# Minibinder design review: a Rubellimicrobium pyrophosphohydrolase

Target sequence: MNAPQGYRPCAGVVLVSPAGLVFAGRRNDRPAGEPAAWQMPQGGVDAGEDIVTAALRELEEETGIPSSLVRVEAVAPAPVAYDIPENRRPAHWKGRWRGQAITWVRMRYLGTDAEVGIATDHPEFDEWRWTDARALAEGIVPFKREAYRAALALLGEAA

Starting minibinder, 89 residues: GVVATVERTYNADEVAALLRRLKAEGGDAELIEDVLKLIAETKAAGRPLTERVAEEEQSDGSTDYSIVITYRDNDGQYFLLVVYIEVPP

Here is the predicted structure of the unmutated complex.
Amino acid sequence: MNAPQGYRPCAGVVLVSPAGLVFAGRRNDRPAGEPAAWQMPQGGVDAGEDIVTAALRELEEETGIPSSLVRVEAVAPAPVAYDIPENRRPAHWKGRWRGQAITWVRMRYLGTDAEVGIATDHPEFDEWRWTDARALAEGIVPFKREAYRAALALLGEAA
Amino acid sequence: GVVATVERTYNADEVAALLRRLKAEGGDAELIEDVLKLIAETKAAGRPLTERVAEEEQSDGSTDYSIVITYRDNDGQYFLLVVYIEVPP
């Protein structure tokens, strides 16, 4: 599944607990004075990498959760693309991307809280929780809010 | 914070008119022009396009617009593009 021109191709993970809640991490890179930014795991798709492989890799990189502890249940039928404000775009993009196009993958968590390890080699999150999917979408940074609503609607079952 | 939210479906002409007004009211001009170009190119090619707009009025008088554009590209692939435009008070 390709990204539209100008959008960085990404995979995202909707990780659902046995209780029907979703995994969210608190970003450790928020600007001073801004509220906590909770989000679901996501990251770039490498050249030639299929979406499910990318989603599993990004999940493990950000949360320590190995693929043996999840069951992939669904891949969203279309990516959701959104612009990132220019002042928030990573400098290492070197101006290539105006935003991200995320293909969301729903996964069922088969482990316990003990297998979550967000203190990884390059931590993305400094805190994590199981949370209601709709509450997460409503509380996320404004430019991602409708993107998260769309992602949940495309997957149909994460709420 | 958000004091009001209004959502409705727009057709392509209505979204284009909205975007031109938002540009005049201080919205991100480069983003708006890129979205207007996408809409015009998709419409000229006869490809289907739908738009939903969420308008969120803030307590400081600013208004945020989230525009969800569902469209197919030249290869027939389906996309959802979410455009967020902040308009100052």

The target is adenosine (5')-pentaphospho-(5'')-adenosine pyrophosphohydrolase from Rubellimicrobium. The site centers on a target strand running from Val80 to Asp83. On one side lies a helix carrying Pro142, Phe143, Arg145, Glu146, Ala147, Ala150 and Leu154. Tyr7 and loop residues including Ala3, Pro4, Pro79 and Arg98 complete the surface.

The starting binder pairs its fourth strand with the target strand through backbone hydrogen bonds. Its other strands face the target helix, while its second helix reaches target Asp83 and Arg98.

All structures and outcomes here are computational, with each verdict coming from a predicted interface and not from an assay. Each trial is compared with the parent sequence, meaning the best design up to that point, and every substitution is in the binder.

## Val82Leu

Val82Leu is predicted to be deleterious and is dropped. Binder Val82 forms a backbone hydrogen bond with target Ala81 and rests against target Glu146 and Ala147. With leucine, the complex cannot be modelled reliably. The space between the paired strands and the helix may be too shallow for a longer side chain.

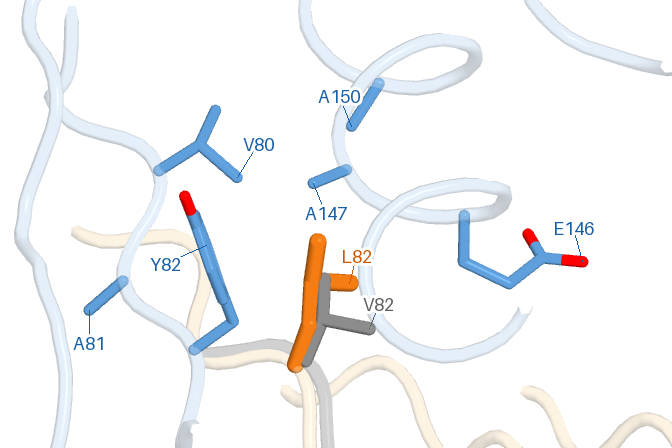
Val82Leu near target Ala81, Glu146 and Ala147, with the old side chain in gray, the new one in orange and target residues in blue. In every panel, a dashed line is a polar contact in that particular model; the text follows the consensus of the predictions, so the two can differ.

## Ser66Met

Ser66Met is computed to be unfavorable, so serine stays. On the binder's third strand, Ser66 lies against target Glu146. The methionine variant has no dependable binding position, leaving the cause uncertain, though a nonpolar chain may be a poorer neighbor for that carboxylate.

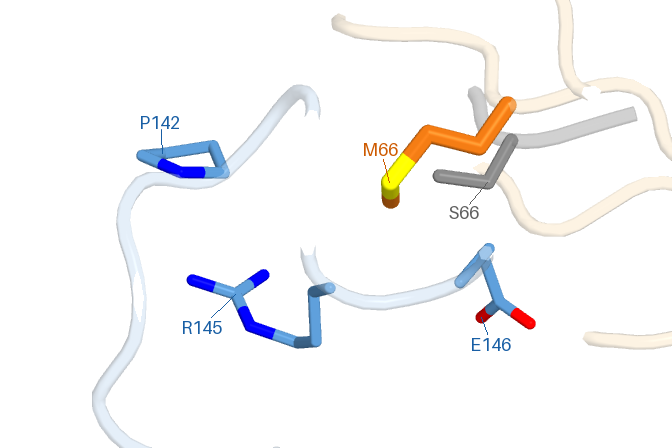
Ser66Met beside target Pro142, Arg145 and Glu146.

## Glu7His/Leu80Lys/Val82Arg

Glu7His/Leu80Lys/Val82Arg is expected to reduce affinity sharply and is discarded. The first-strand histidine removes a negative charge near target Glu146. The other substitutions put long, positive side chains on the pairing strand, where binder Leu80 meets target Val80 and Leu154. No reliable complex emerges. Burying charge there is a plausible cost, but the substitutions are not separated.

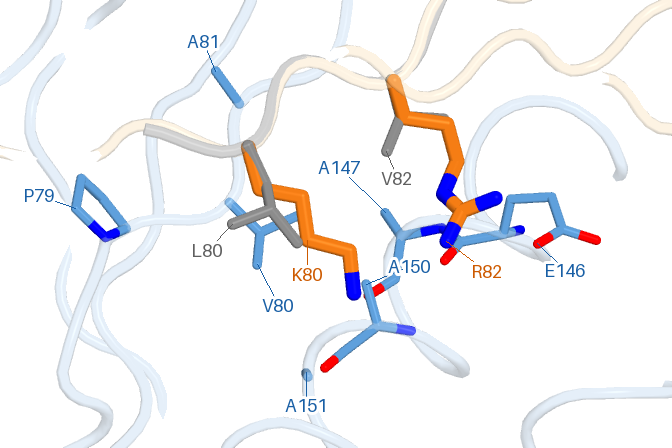
Val82Arg and Leu80Lys, laid onto the parent's pose, near target Val80, Ala81, Ala147 and Ala150.

## Ser66His/Tyr71Val/Tyr84Met

Ser66His/Tyr71Val/Tyr84Met is predicted to be neutral, and the parent sequence stands. Binder His66 touches target Pro142 as well as Glu146. Val71 gives up a faint contact with target Pro4, and Met84 loses the tyrosine's hold on target Pro142 and Phe143. Elsewhere, binder Asp73 reaches target Pro4, while contacts with target Ala3, Ala78 and Asp83 lapse. Gains and losses may cancel.

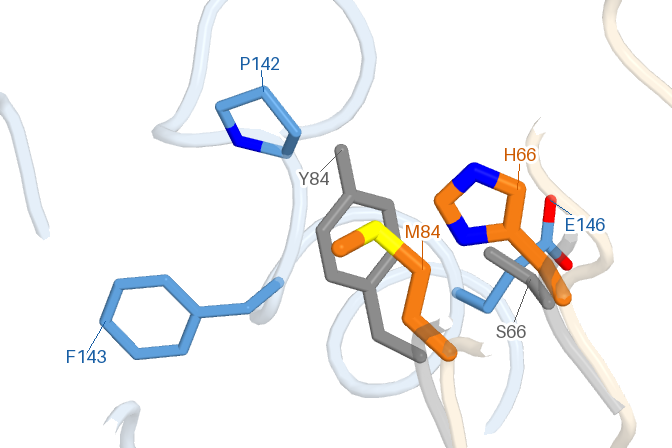
Ser66His and Tyr84Met with target Pro142, Phe143 and Glu146.

## Tyr84Val

On its own, Tyr84Val is computed to be unfavorable and is not kept. Near the end of the binder's fourth strand, the tyrosine ring lies against target Pro142 and Phe143, whereas valine only grazes Phe143. Proline and phenylalanine are good partners for an aromatic ring, and valine is probably too short to cover them.

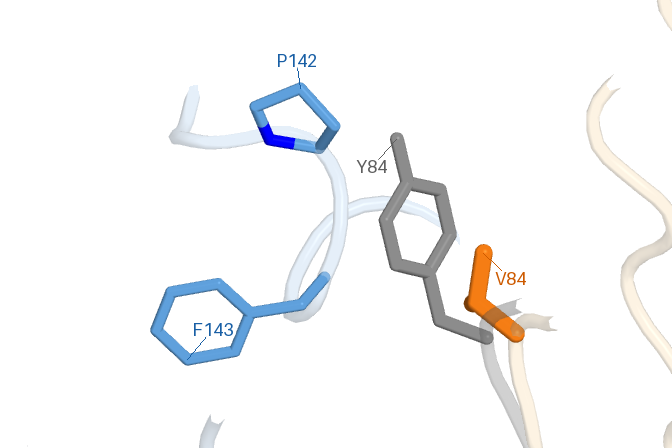
Tyr84Val opposite target Pro142 and Phe143.

## Ala54Glu/Phe79Leu/Tyr84Ile

Ala54Glu/Phe79Leu/Tyr84Ile is predicted to be strongly deleterious and is set aside. The variant cannot be placed with confidence, so any explanation rests on the parent's contacts. Second-strand Ala54 just reaches target Glu146, which could repel a glutamate. The binder also gives up the Phe79 ring against target Ala3, Pro4 and Pro79, and the Tyr84 ring against the helix. Any of these could contribute.

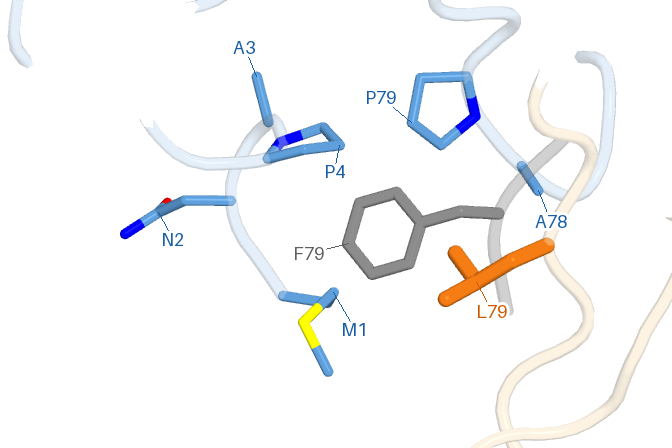
Phe79Leu among target Ala3, Pro4 and Pro79.

## Asp34Phe/Tyr78Trp/Phe79Trp

Asp34Phe/Tyr78Trp/Phe79Trp is expected to enhance affinity greatly, and all three substitutions enter the parent sequence. On the binder's second helix, position 34 trades a salt bridge with target Arg98 for packing against target Tyr7. On the fourth strand, Trp79 keeps the contacts with target Ala3, Pro4 and Pro79 and extends to Asn2. Trp78 only brushes target Ala78 and Pro79, where tyrosine sits more firmly on Ala78.

Added aromatic surface at binder positions 34 and 79 is a reasonable explanation, although no variant isolates either change.

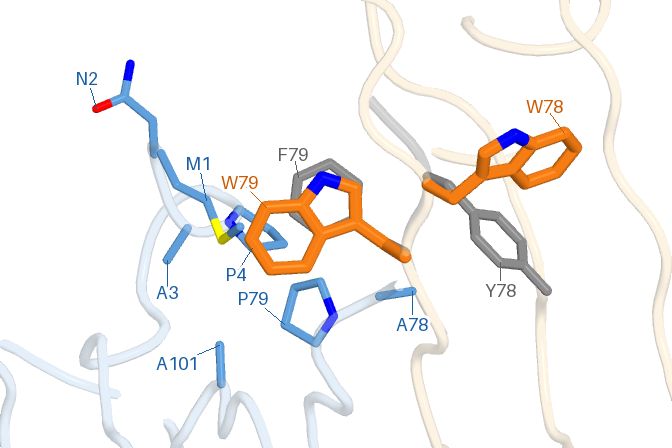
Phe79Trp and Tyr78Trp with target Asn2, Ala3, Pro4, Ala78 and Pro79.

## Leu31Ala/Phe34Trp/Tyr71Phe

Leu31Ala/Phe34Trp/Tyr71Phe is computed to be neutral and is not carried forward. Binder Trp34 hydrogen-bonds to target Tyr7 and also contacts Arg98, but Ala31 loses the leucine's contact with target Asp83. Position 71 stays marginal to target Pro4. Binder Glu30 gains a salt bridge with target Arg89 while approaching the like-charged Glu86, and binder Leu80 loses its side-chain packing. The new contacts appear to be offset by these costs.

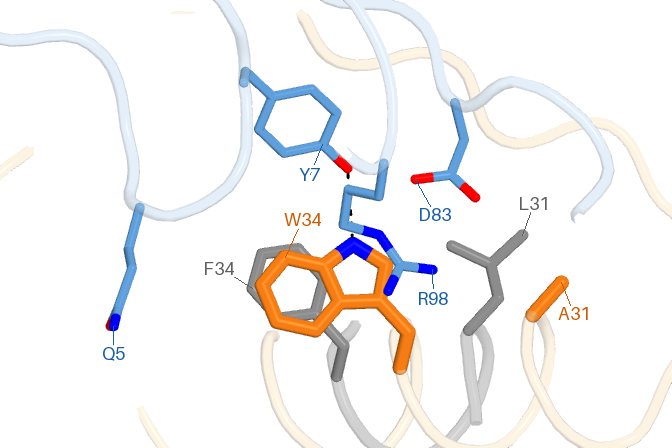
Phe34Trp and Leu31Ala near target Tyr7, Asp83 and Arg98.

## Leu80Val

Leu80Val is predicted to be beneficial and joins the parent sequence. The valine preserves the backbone hydrogen bonds with target Pro79 and Ala81 and still touches target Val80, but no longer reaches Leu154. The contacts alone do not explain the gain. Valine is branched at its beta carbon and favors strand geometry, so it may steady the pairing strand.

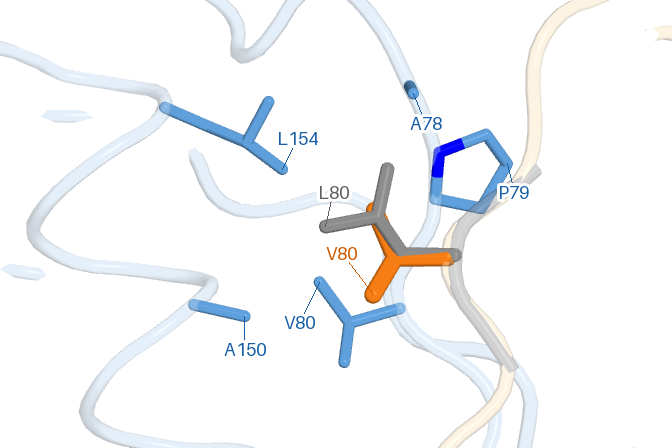
Leu80Val facing target Pro79, Val80, Ala150 and Leu154.

## Leu31Val/Glu56Ser/Val80Lys

Leu31Val/Glu56Ser/Val80Lys is computed to be highly unfavorable and is dropped. Binder Val31 keeps target Asp83 and adds Arg98, which also forms a salt bridge with binder Glu30. On the second strand, Ser56 loses the salt bridge to target Arg145. Lys80 maintains the backbone pairing but brings a charge beside target Val80, and binder Val82 slips off target Ala147. Lysine in nonpolar surroundings and the missing Arg145 bridge are both possible causes.

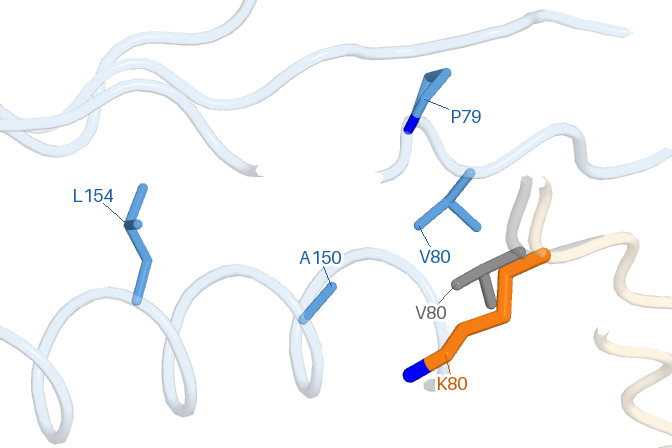
Val80Lys with target Pro79, Val80, Ala150 and Leu154.

## Leu81Tyr

Leu81Tyr is expected to reduce affinity, so leucine remains. From the pairing strand, binder Leu81 nestles against target Tyr7 and Ala81. Tyrosine keeps both, reaches target Pro4 and hydrogen-bonds to Tyr7, and other binder residues gain contacts with target Met1 and Asn2. However, binder Phe34 loses target Tyr7. The larger ring may displace Phe34, which would illustrate how added contacts can disturb a more useful one.

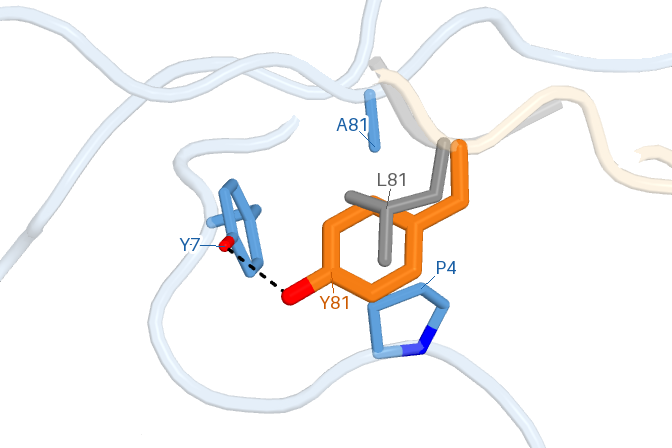
Leu81Tyr beside target Pro4, Tyr7 and Ala81.

## Phe34Ala/Trp79Met/Tyr84Val

Phe34Ala/Trp79Met/Tyr84Val is predicted to be deleterious, and the parent sequence is retained. Ala34 cannot reach target Tyr7, Met79 loses target Asn2 while keeping its other partners, and Val84 makes only slight contact with target Phe143. Binder Leu31 also leaves target Asp83. Reduced aromatic coverage fits the result, but Tyr84Val is unfavorable alone in an earlier parent, so the share of the other two is unknown.

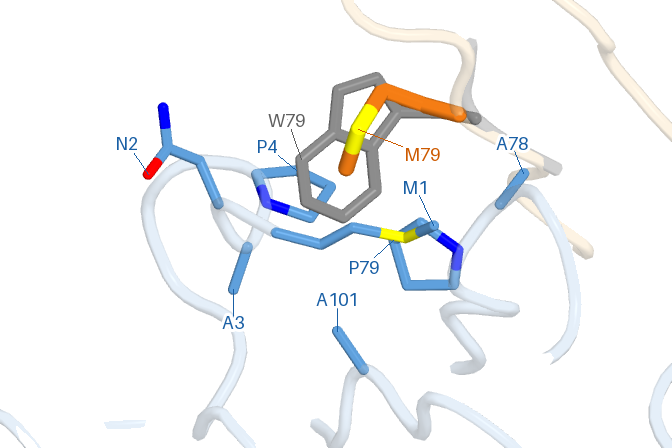
Trp79Met near target Asn2, Ala3, Pro4 and Pro79.

## Leu31Val/Glu56Arg/Gln77Asn

Leu31Val/Glu56Arg/Gln77Asn is expected to leave affinity about the same and is not adopted. Binder Glu56 pairs with target Arg145 while sitting near the like-charged Glu146. Arginine reverses this, bridging to Glu146 while approaching target Arg145 and Arg149. On this mixed surface, either charge seems to bring both attraction and repulsion. Val31 retains target Asp83, and Asn77 shifts a weak contact from target residues 77–79 to Asn2.

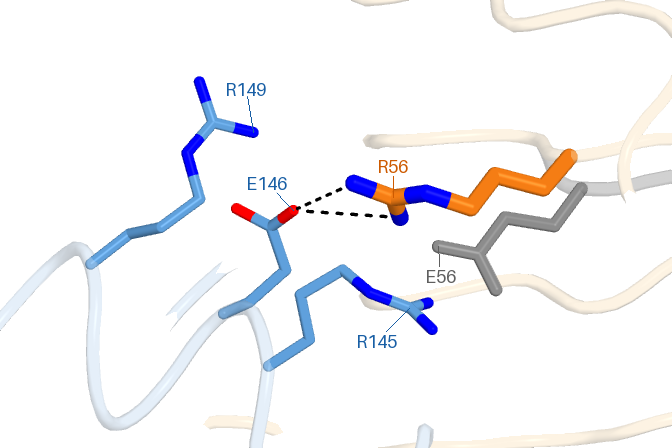
Glu56Arg opposite target Arg145, Glu146 and Arg149.

## Glu56Trp/Val68His/Val80Phe

Glu56Trp/Val68His/Val80Phe is computed to be very unfavorable and is discarded. Trp56 spreads over target Pro142, Arg145 and Glu146 but forfeits the salt bridge. Third-strand His68 touches target Glu146 as valine does, while binder Ser66 loses that contact. Phe80 keeps the backbone pairing and adds target Ala78 and Leu154. Excess bulk or lost charge pairing may outweigh the broader contact.

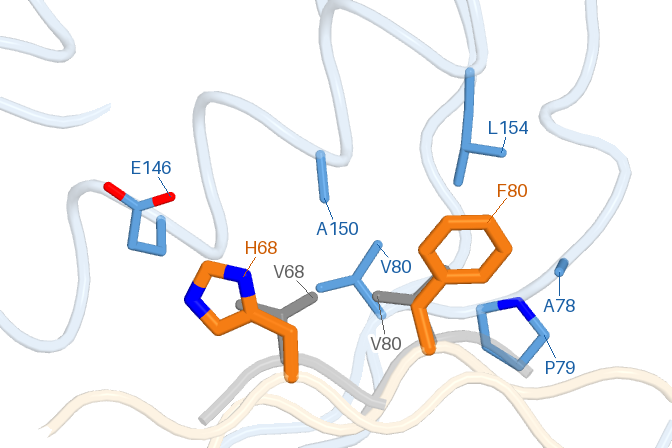
Val80Phe and Val68His with target Ala78, Val80, Glu146 and Leu154.

## Val82Tyr

Val82Tyr is predicted to be deleterious, so valine stays. Tyrosine preserves the valine's contacts, adds target Tyr82, Phe143 and Lys144, and hydrogen-bonds to the backbone of target Pro142. Meanwhile, binder Glu7, Glu56 and Ser66 all lose their proximity to target Glu146, suggesting that the ring pushes the binder's sheet away from the helix. Together with Val82Leu, this points to a space suited to a small side chain.

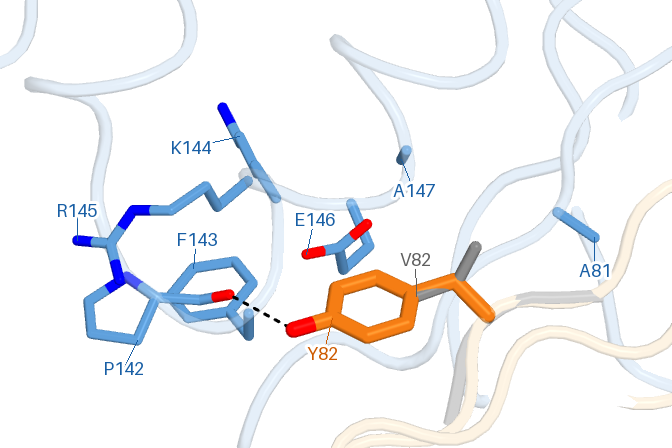
Val82Tyr among target Ala81, Pro142, Phe143, Glu146 and Ala147.

## Leu31Glu/Gln77Leu/Leu81Gly

Leu31Glu/Gln77Leu/Leu81Gly is expected to reduce affinity severely and is not kept. The binder's placement becomes uncertain. Judging from the parent, Glu31 would put a negative charge against target Asp83, and Gly81 would remove packing against target Tyr7 and Ala81 while loosening the pairing strand. Binder Gln77 has little contact to lose, though the individual effects are unresolved.

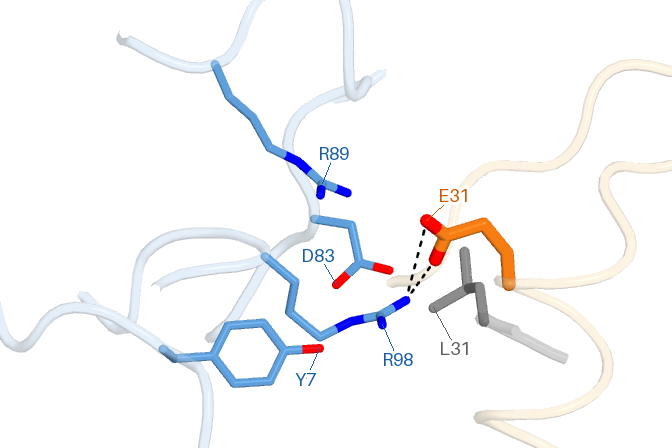
Leu31Glu near target Tyr7, Asp83, Arg89 and Arg98.

## Ala54Ile/Glu56Asp/Asn74Pro

Ala54Ile/Glu56Asp/Asn74Pro is computed to be favorable, and all three substitutions pass into the parent sequence. The shorter Asp56 keeps the salt bridge with target Arg145 without lying close to Glu146. Ile54 contacts target Glu146 as alanine does and is generally better suited to a strand. Pro74 has no lasting target contact but may stiffen its loop.

Binder Val82 gains a backbone hydrogen bond with target Asp83, while binder Glu7 and Ser66 move away from target Glu146. Less repulsion and longer strand pairing could explain the gain, which belongs to the combination.

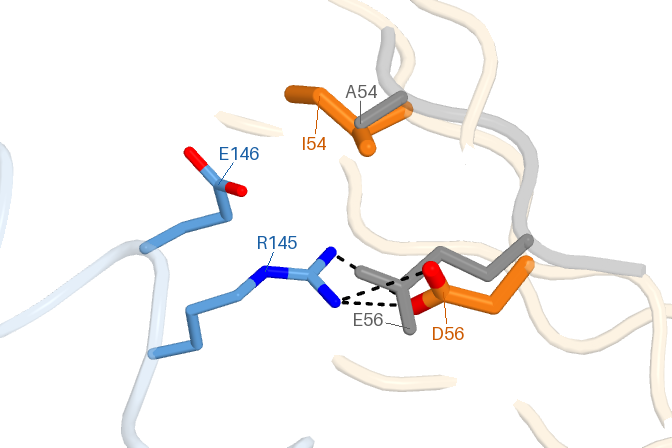
Glu56Asp and Ala54Ile beside target Arg145 and Glu146.

## Phe34Trp/Trp79Tyr/Val80Glu

Phe34Trp/Trp79Tyr/Val80Glu is predicted to be strongly deleterious and is dropped. No trustworthy complex is obtained. In the parent's arrangement, Glu80 would place a carboxylate against target Val80, and Tyr79 would offer a smaller ring to the target's N-terminal loop. Trp34 also occurs in a neutral variant, so it is a less likely cause, but none of the three is tested alone.

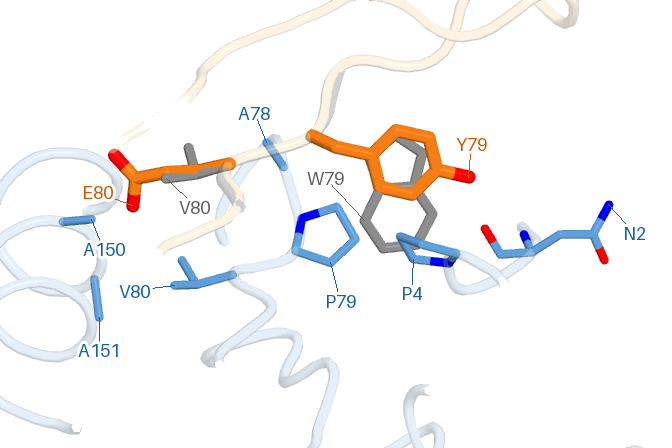
Trp79Tyr and Val80Glu, laid onto the parent's pose, near target Asn2, Pro4, Pro79, Val80 and Ala150.

## The resulting design

The best design overall carries Asp34Phe/Ala54Ile/Glu56Asp/Asn74Pro/Tyr78Trp/Phe79Trp/Leu80Val. Together these substitutions are computed to be highly favorable relative to the start, and the interface is predicted with confidence.

Final sequence: GVVATVERTYNADEVAALLRRLKAEGGDAELIEFVLKLIAETKAAGRPLTERVIEDEQSDGSTDYSIVITYRDPDGQWWVLVVYIEVPP

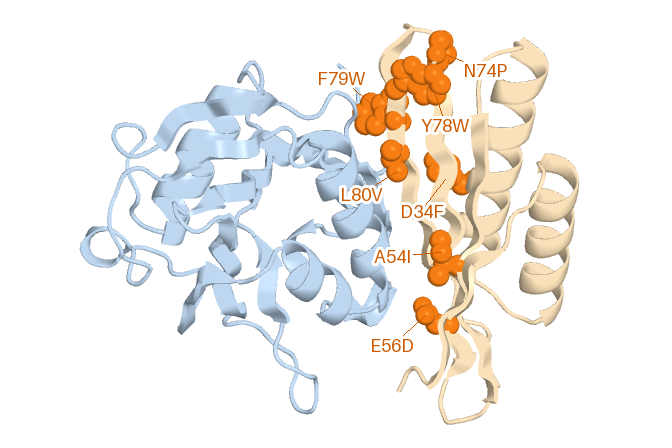
The whole final complex, with the target in pale blue, the binder in pale orange and side chains that differ from the start as orange spheres.

## What this target wants from a binder

The predictions favor a binder strand that pairs with the backbone of target Pro79, Ala81 and Asp83 and carries compact, nonpolar side chains. Single substitutions support valine over leucine at binder position 80, leucine over tyrosine at 81, and valine over both leucine and tyrosine at 82.

Around that strand, they favor aromatic rings: binder Phe34 against target Tyr7, Trp79 against target residues 2–4 and Pro79, and Tyr84 against target Pro142 and Phe143. Support for positions 34 and 79 comes only from combinations, and methionine at 84 is tolerated in one combination.

Facing the target helix, the favored arrangement has a short acid at binder position 56 paired with target Arg145, while binder Arg52 forms a salt bridge with target Glu146 and binder Ile54 and Val68 lie against that glutamate.

The predictions argue against charge at binder positions 80 and 82, which appears only in strongly unfavorable combinations. They also argue against large rings at binder positions 80 to 82, even where those rings touch more of the target.